A tryptophan lay at the heart of this site, on a helix that it shared with arginines, beside loops bearing a proline and other nonpolar residues. The target was a Y-family DNA polymerase from Azospirillum, possibly just one domain of it, and the binder was a helical minibinder of 89 residues. Every structure and every change in binding described here was computed, and none was measured.

Target sequence: MVEREAERTARRILSLWLPRLPTDAHSRRHPERRDHPLAAILTERGRLGVAAVNRAAAAAGVHPGMSLADARAIEPTLAVFDAEAESDARLLERIAGWCTRYTPWTAPDGPDGVALDITGCAHLFGGEEAMAADLSARLTAAGFESRISVADTPAAAWALARFGKCGREAPTLTLPRWAGGGIWPSPAQRGRGGPAKREGGGNRADALLSPLPVPALRLPAATVN

Starting binder: GISEKEKEELHRDVLELDSPETLEKIFKRVKKLAKKEDNPENRKTLKKVEKEVEKAQKNPEAVSPEEIRYLKLLLLAILADILFGGVVN

Co-folded model of the target and the binder:
């Protein structure tokens, strides 16, 4: 028999994105740098470039993709460190393991995200919004910026966490412009959360989103509860 | 103390918890590990679980699958903090 994912009604995936993971990780080890403009630097073909920035560096106008020389011209006091992709990946794996406090089914999702299958788990936390708020609050207390979205598939949740906010951080996923305004049925039928986020006309969301790879589950074989 | 391998085995055992018959053994293993940590939130959660384990022992036939899932998540909250909390707390 074919196991059909579409036959599981009420499937709910939470996508956690840590947009500043490399600089947040560094700031935890070097708290004196937390509020100072800070950038992770990567050498690529003999040239030093900005790979990641914290909020203070971004506010100063420093962005990923700049050369270090250009970044220093914009912000002369910029603190820098060598990017540590392996250490960050191990940290992300540990964050994914820590997320099992919410659901047994977690996995890293790319270099800076975690996917959680929260199907049937959210009511134990007072709903999807309450679960997301608890997760966000704990990550903030630990020094990590995060964005969280919930959807019926891993790909949709991932895309919403990254591209569901246009401009500053605004748009709710109320879906007033979608012809498919029912993309987000009332969460009350699924665990009493309202929409977790606003729909932005964001970033080509409805016309340009392509299917995103679903990460392989790396959880133990206990997939049913 | 308990090795990293043994901690990982306990985490897997909690993830696979599905019956009241193994609940007390798993709880005792988590409690032993949690006593080595000084974490007030985990102590509070541990007291909740202990109360529910005692109820389950007195009336095992009344323990529902939903209650087992609830206790599993409480144990995971403690254990995830112990195993991974240094990178989040």
């Amino acid at each position: 028999m074919v196991e059909r994912e579409a036959e599981r009604t009420a499937r709910r995936i939470l996508s956690l994105w840590l947009p500043r993971l490399p600089t947040d990780a560094h700031s935890r080890r070097h708290p004196e740098r937390r509020d100072h403009p800070l950038a992770a630097i990567l050498t690529e073909r003999g040239r030093l470039g900005v790979a990641a920035v914290n909020r203070a560096a971004a506010a100063a106008g420093v962005h990923p993709g700049m050369s270090l020389a250009d970044a220093r011209a914009i912000e002369p006091t910029l603190a820098v460190f060598d990017a540590e992709a392996e250490s960050d990946a191990r940290l992300l794996e540990r964050i994914a393991g820590w997320c099992t406090r919410y659901t047994p089914w977690t996995a890293p999702d790319g270099p800076d995200g975690v996917a959680l299958d929260i199907t049937g788990c959210a009511h134990l936390f007072g709903g999807e919004e309450a679960m997301a708020a608890d997760l966000s609050a704990r990550l903030t207390a630990a020094g990590f910026e995060s964005r969280i979205s919930v959807a019926d598939t891993p790909a949709a949740a991932w895309a919403l966490a990254r591209f569901g906010k246009c401009g500053r951080e605004a748009p709710t996923l109320t879906l007033p412009r979608w012809a498919g305004g029912g993309i987000w049925p009332s969460p009350a039928q699924r665990g009493r959360g309202g929409p977790a986020k606003r729909e932005g006309g964001g970033n080509r969301a409805d016309a340009l989103l392509s299917p995103l790879p679903v990460p392989a589950l790396r959880l133990p074989a206990a997939t049913v509860n | 103390g308990i090795s990293e391998k043994e901690k990982e085995e306990l985490h897997r055992d909690v993830l696979e918890l599905d019956s009241p018959e193994t609940l007390e053994k798993i709880f005792k293993r988590v409690k032993k590990l949690a006593k080595k940590e000084d974490n007030p939130e985990n102590r509070k959660t541990l007291k909740k679980v202990e109360k529910e384990v005692e109820k389950a022992q007195k009336n095992p036939e009344a323990v529902s699958p939903e209650e087992i899932r609830y206790l599993k998540l409480l144990l995971l909250a403690i254990l995830a903090d112990i195993l991974f909390g240094g990178v989040v707390n």

The tryptophan was target W98, and the binder met it with helix 4. In the starting model, binder A80, F84 and V88 lay against W98, while binder V87 touched target L91 and R94. Earlier in that helix, binder Y70 and L73 rested on target L124. From helix 1, binder H11 hydrogen-bonded to target T100 and L15 touched target P104, and from helix 3, E41 formed a salt bridge with target R138. Each variant was made from the running best, which at first was this starting design.

The first variant, L10I, ranked about level with the start. Position 10 lay in binder helix 1, and neither leucine nor its isomer kept up a contact with the target. The pose shifted without benefit, and the edit was dropped.

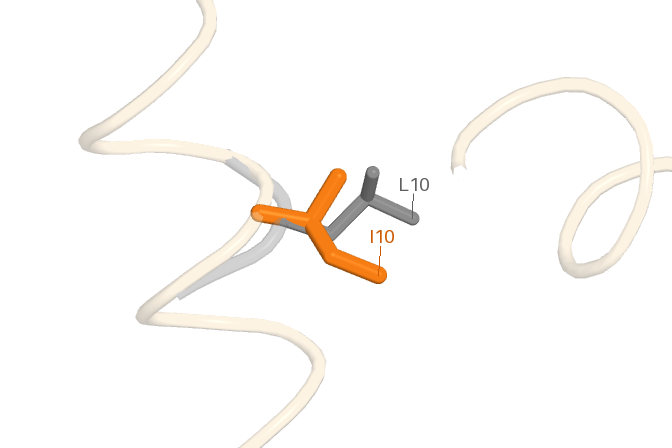
Close-up of L10I, with the old side chain in gray and the new one in orange; target residues are blue in the close-ups, but none was near enough to be drawn here. Throughout, dashed lines are the polar contacts of just the one model drawn; a bond that most other predictions lack is treated as absent in the text.

A77K, in helix 4, made a far better predicted binder. The alanine had only grazed target R101, whereas the lysine lay against both R101 and F125. The pose shifted: binder V87 gained contacts with target I95 and W98, binder V88 reached target A142, and binder L83 lost its backbone hydrogen bond to target R94.

A positive charge beside an arginine would ordinarily be a liability. Lysine, however, carries its charge at the end of a long hydrocarbon stem, and the packing of that stem, together with the closer fit at the helix end, may have outweighed the repulsion. The A77K variant became the running best.

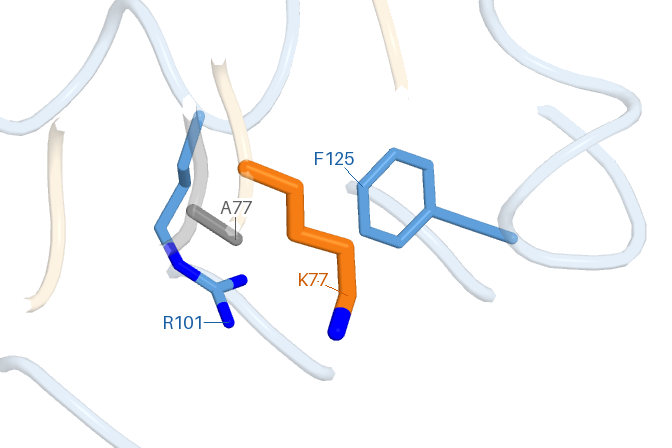
Close-up of A77K with target R101 and F125.

With G1S, the modelled interaction stayed about as strong. The binder's first residue sat in a loop and had no lasting contact as either glycine or serine. Hydrogen bonds from binder R69 to the backbone of target G120, and from the backbone of binder G86 to target R28, disappeared, which suggested that neither was essential. G1 was kept.

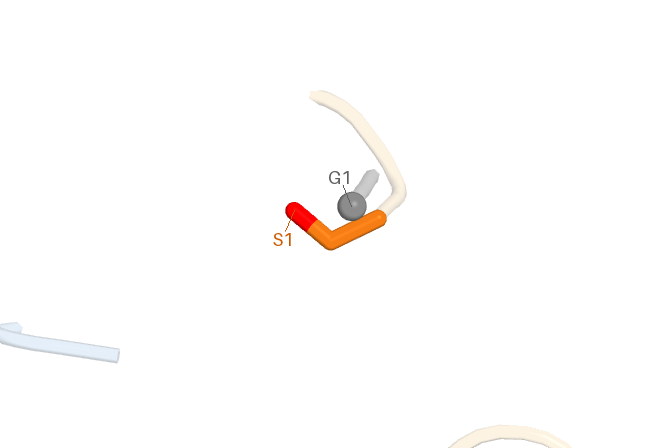
Close-up of G1S, with the old binder laid onto the new pose and no target residue near enough to draw.

The F84E variant was predicted to bind far more weakly. In helix 4, the phenylalanine had covered target R94, G97 and W98; with glutamate, no reliable placement of the binder emerged. A glycine leaves a hollow on a helix surface, and an aromatic ring can fill it while leaning on the neighbours. Glutamate probably lost that packing and brought a charge to a nonpolar spot, despite the nearby R94. The edit was discarded.

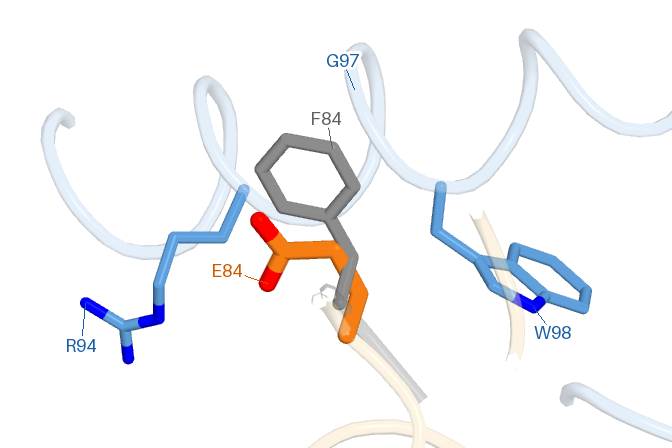
Close-up of F84E, with the variant laid onto the earlier design's pose, showing target R94, G97 and W98.

K77W ranked far worse than the running best. The tryptophan still touched target R101 and F125 and also reached R138, but the pose moved. Although binder L15 gained target T100, binder D81 lost its hydrogen bond to target W98, V87 came away from W98, and R69 lost its bond to the target G120 backbone. The rigid ring may have made room for itself at the expense of the fit around W98. Lysine stayed.

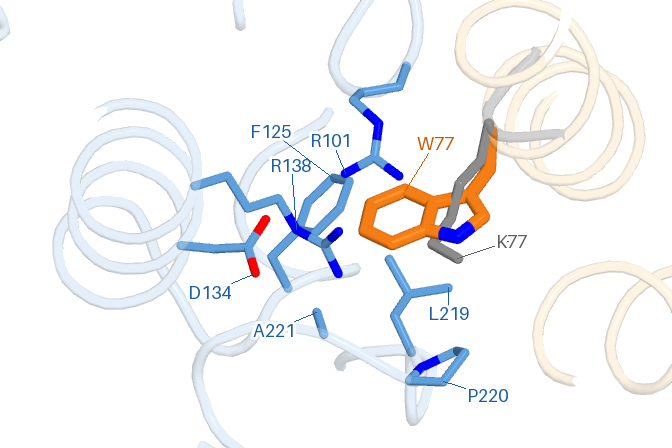
Close-up of K77W, with the old binder laid onto the new pose, among target residues including R101, F125, D134 and R138.

V88E gave a poorer predicted binder. At the end of helix 4, the valine had nestled against target W98 and A142, while the glutamate found no steady partner. In the shifted pose, binder R69 lost its bonds to the backbone of target T119 and G120, and V87 left target L91. A carboxylate prefers water to a nonpolar patch, which plausibly explained the loss, and V88 was retained.

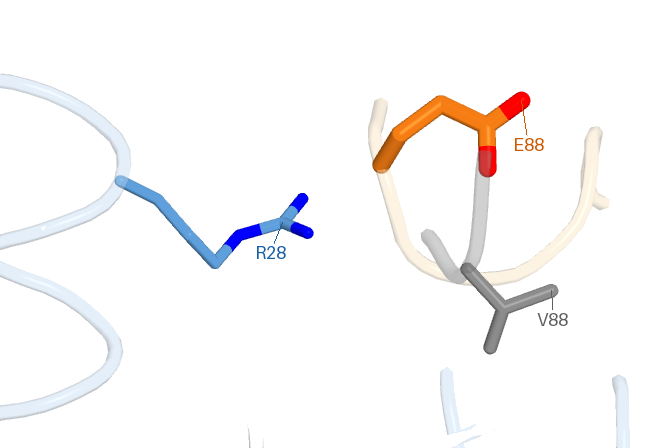
Close-up of V88E, with the old binder laid onto the new pose, showing target R28.

K77E made the modelled interaction far weaker. The glutamate formed a salt bridge with target R101, as simple charge matching would suggest, but the lysine's packing against R101 and F125 was gone. So were the salt bridge from binder E41 to target R138 and the hydrogen bonds from binder D81 to target W98 and from the G86 backbone to target R28. New contacts from binder L15, L73 and V88 did not compensate.

One reading was that reaching F125 mattered more than pairing charges, although the tryptophan had shown that reaching it was not sufficient. Both replacements had also cost D81 its bond to W98. K77 remained in the running best.

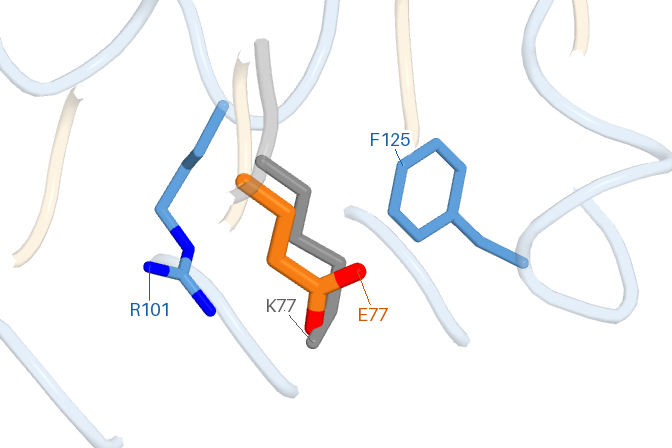
Close-up of K77E with target R101 and F125.

H11Y, in helix 1, was far inferior by the score. Like the histidine, the tyrosine lay against target T100 and hydrogen-bonded to it, and it also touched target P213. Yet the pose shifted and the end of helix 4 loosened, with binder G86, V87 and V88 parting from target R28, W98 and A142, respectively. The longer side chain may have levered the binder out of position. The edit was not kept.

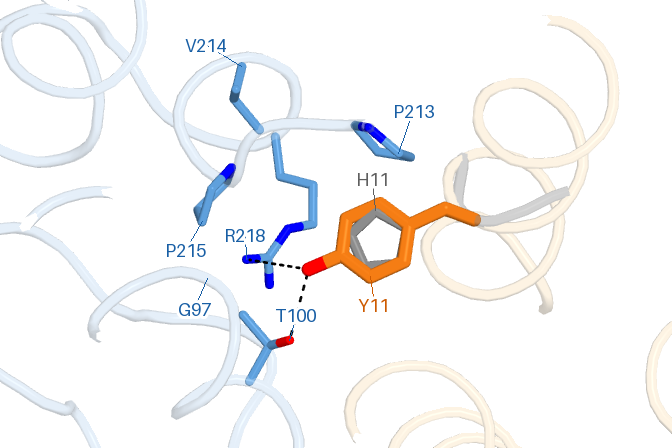
Close-up of H11Y, with the old binder laid onto the new pose, among target residues including G97, T100 and P213.

The V87Q variant was predicted to bind more weakly. Near the end of helix 4, the glutamine preserved the backbone hydrogen bond to target R28 and the contacts with L91 and R94, but it lost those that valine had made with I95 and W98. A compact, branched hydrocarbon seemed to suit this nonpolar patch better than a flexible amide, and valine stayed.

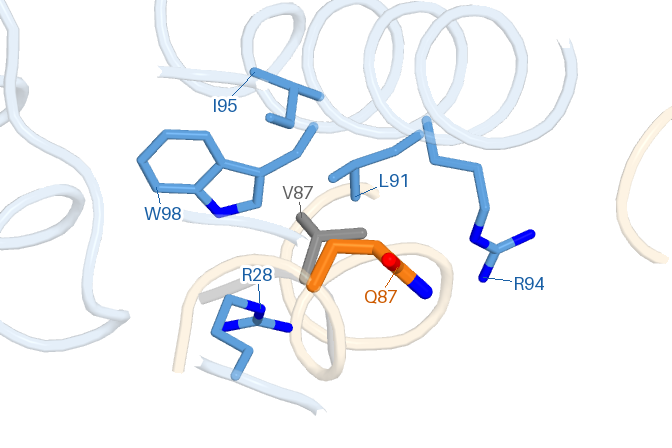
Close-up of V87Q with target R28, L91, R94, I95 and W98.

H11L produced a far poorer predicted binder. Leucine could not supply the hydrogen bond to target T100, and it held no other contact. As the pose moved, binder A80 lost target W98, G86 lost target R28, and V87 lost target L91. Taken with the tyrosine result, this suggested that position 11 needed both a polar group and a modest size. Histidine, which offered both, was retained.

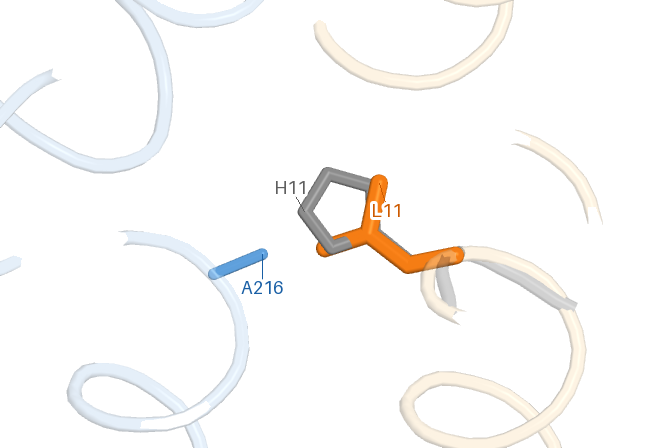
Close-up of H11L, with the old binder laid onto the new pose, showing target A216.

R69H left the ranking essentially unchanged. From early in helix 4, the arginine had touched target G120 and hydrogen-bonded to the backbone of T119 and G120. The histidine instead lay against target W105, and binder L74 picked up target L124. Ring packing appeared to be a roughly even trade for the hydrogen bonds, and the running best stayed as it was.

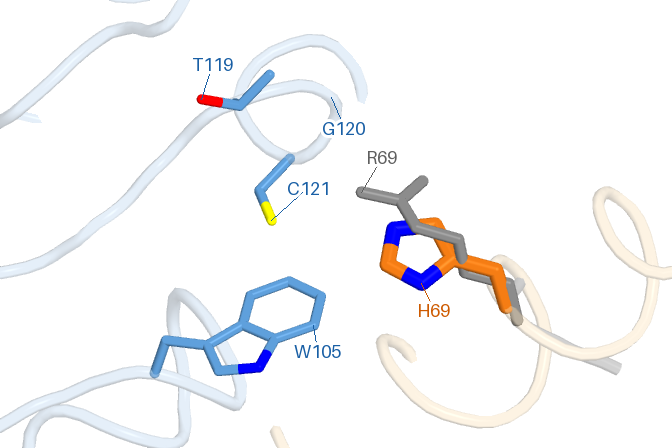
Close-up of R69H with target W105, T119, G120 and C121.

The R69F variant was predicted to bind more tightly. Phenylalanine also gave up the arginine's bonds to the target backbone, but it settled against P104 and C121 as well as W105. Proline and tryptophan rings are good partners for an aromatic side chain, and the larger, less polar phenyl ring probably covered this patch more fully than histidine had. The running best now carried both A77K and R69F.

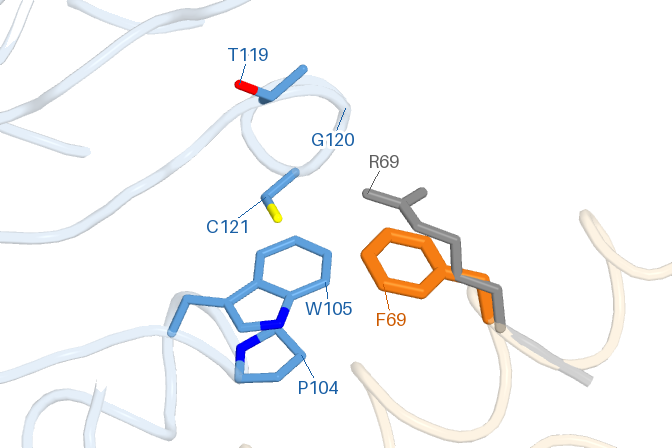
Close-up of R69F with target P104, W105, T119, G120 and C121.

K25E made no appreciable difference to predicted binding. The position lay in binder helix 2, and neither side chain engaged the target, so the reversed charge presumably had no close partner to attract or repel. It was not carried forward.

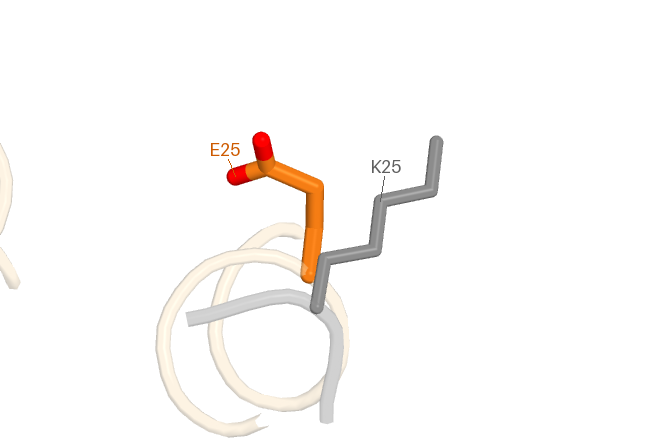
Close-up of K25E, with no target residue near enough to draw.

The P65K variant ranked alongside the running best. Neither proline nor lysine held a target contact from this early position in helix 4. Binder L15 gained a contact with target T100 to no evident effect, and the proline stayed.

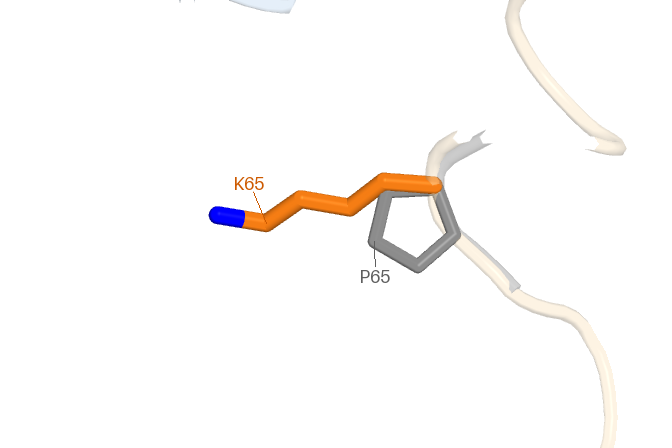
Close-up of P65K, with the old binder laid onto the new pose and no target residue within drawing range.

After Y70K, the modelled interaction was much the same. The tyrosine in helix 4 had leaned on target L124, and the lysine did likewise, presumably through its hydrocarbon stem. This contact seemed to call for some nonpolar surface without requiring a ring. Y70 was left in place.

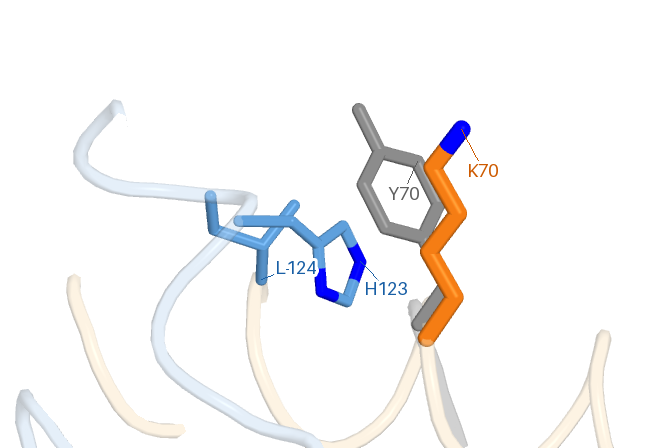
Close-up of Y70K with target H123 and L124.

L83V was neither superior nor inferior by the score. In the running best, this helix 4 leucine had no persistent contact. The valine made a backbone hydrogen bond to target R94, and binder E8 gained a salt bridge with the same arginine. Such polar contacts compete with water, which may be why they added little, and the edit was set aside.

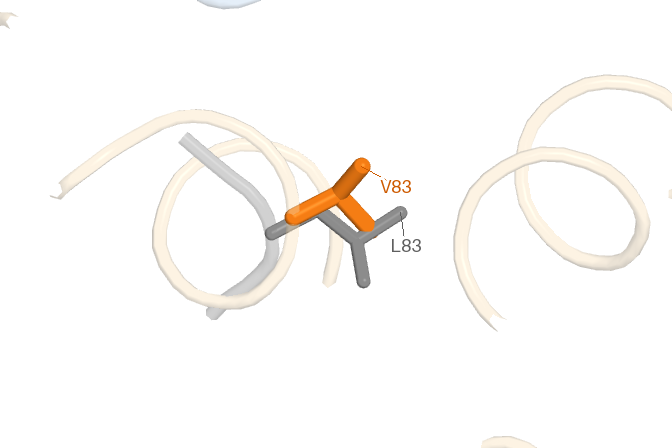
Close-up of L83V, with the old binder laid onto the new pose and no target residue drawn.

L71I gave a comparable predicted binder. Although position 71 belonged to helix 4, neither leucine nor isoleucine made a sustained contact with the target, so the swap had little to act on at the interface. Leucine was kept.

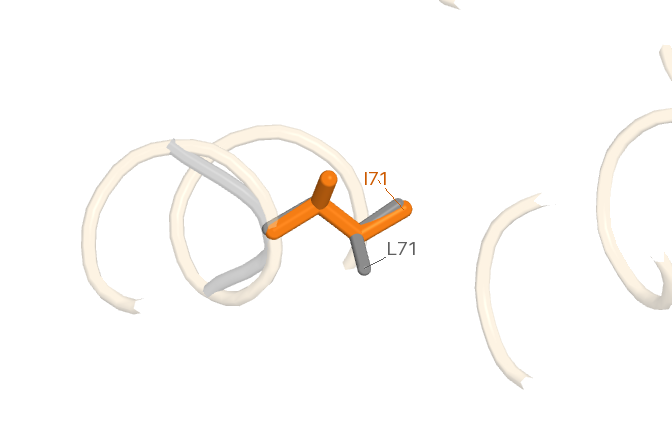
Close-up of L71I, with no target residue close enough to appear.

K25R ranked about the same as the running best. Arginine preserved the positive charge on helix 2 and, like lysine, found no steady target partner. Binder L15 again gained target T100 without moving the ranking, and the edit was not adopted.

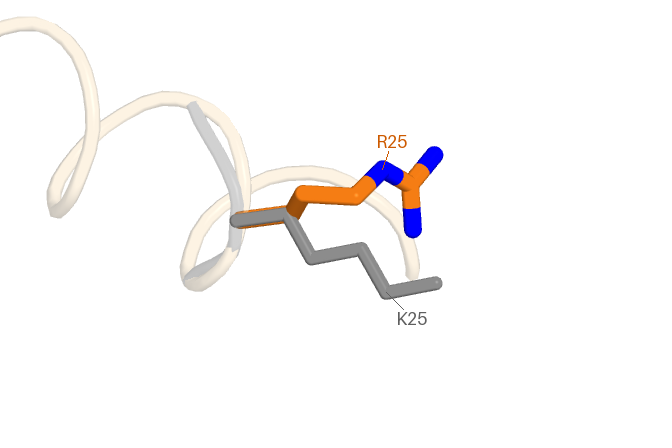
Close-up of K25R, with the old binder laid onto the new pose and no target residue near enough to draw.

The best design overall was therefore the one combining A77K and R69F. It ranked far better than the start, and its interface was predicted with confidence.

Final binder: GISEKEKEELHRDVLELDSPETLEKIFKRVKKLAKKEDNPENRKTLKKVEKEVEKAQKNPEAVSPEEIFYLKLLLLKILADILFGGVVN

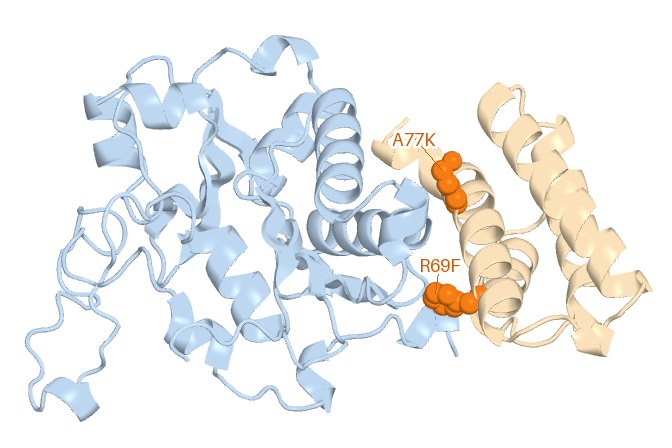
The whole final complex, with the target in pale blue, the binder in pale orange, and the side chains changed by R69F and A77K as orange spheres.

The predictions favored a binder that laid one helix across the target's nonpolar surface, from P104 and W105 to W98 and L91. On that helix they favored phenylalanine at 69, against target P104, W105 and C121; phenylalanine at 84, over target G97 and W98; and compact nonpolar side chains at 87 and 88. At 77 they preferred lysine, long and flexible enough to reach target F125 despite the like charge of R101. Binder L15, L73, L76 and A80 added packing, and D81 bonded to target W98 and R101, though none of these was varied. On helix 1, histidine at 11 was the favored partner for target T100.

The predictions went against glutamate at 84 or 88, glutamine at 87, a bulky ring or an acid at 77, and tyrosine or leucine at 11. Position 70 tolerated lysine, and edits away from the interface changed little. Above all, the models favored side chains that added nonpolar packing while leaving the fit around target W98 intact.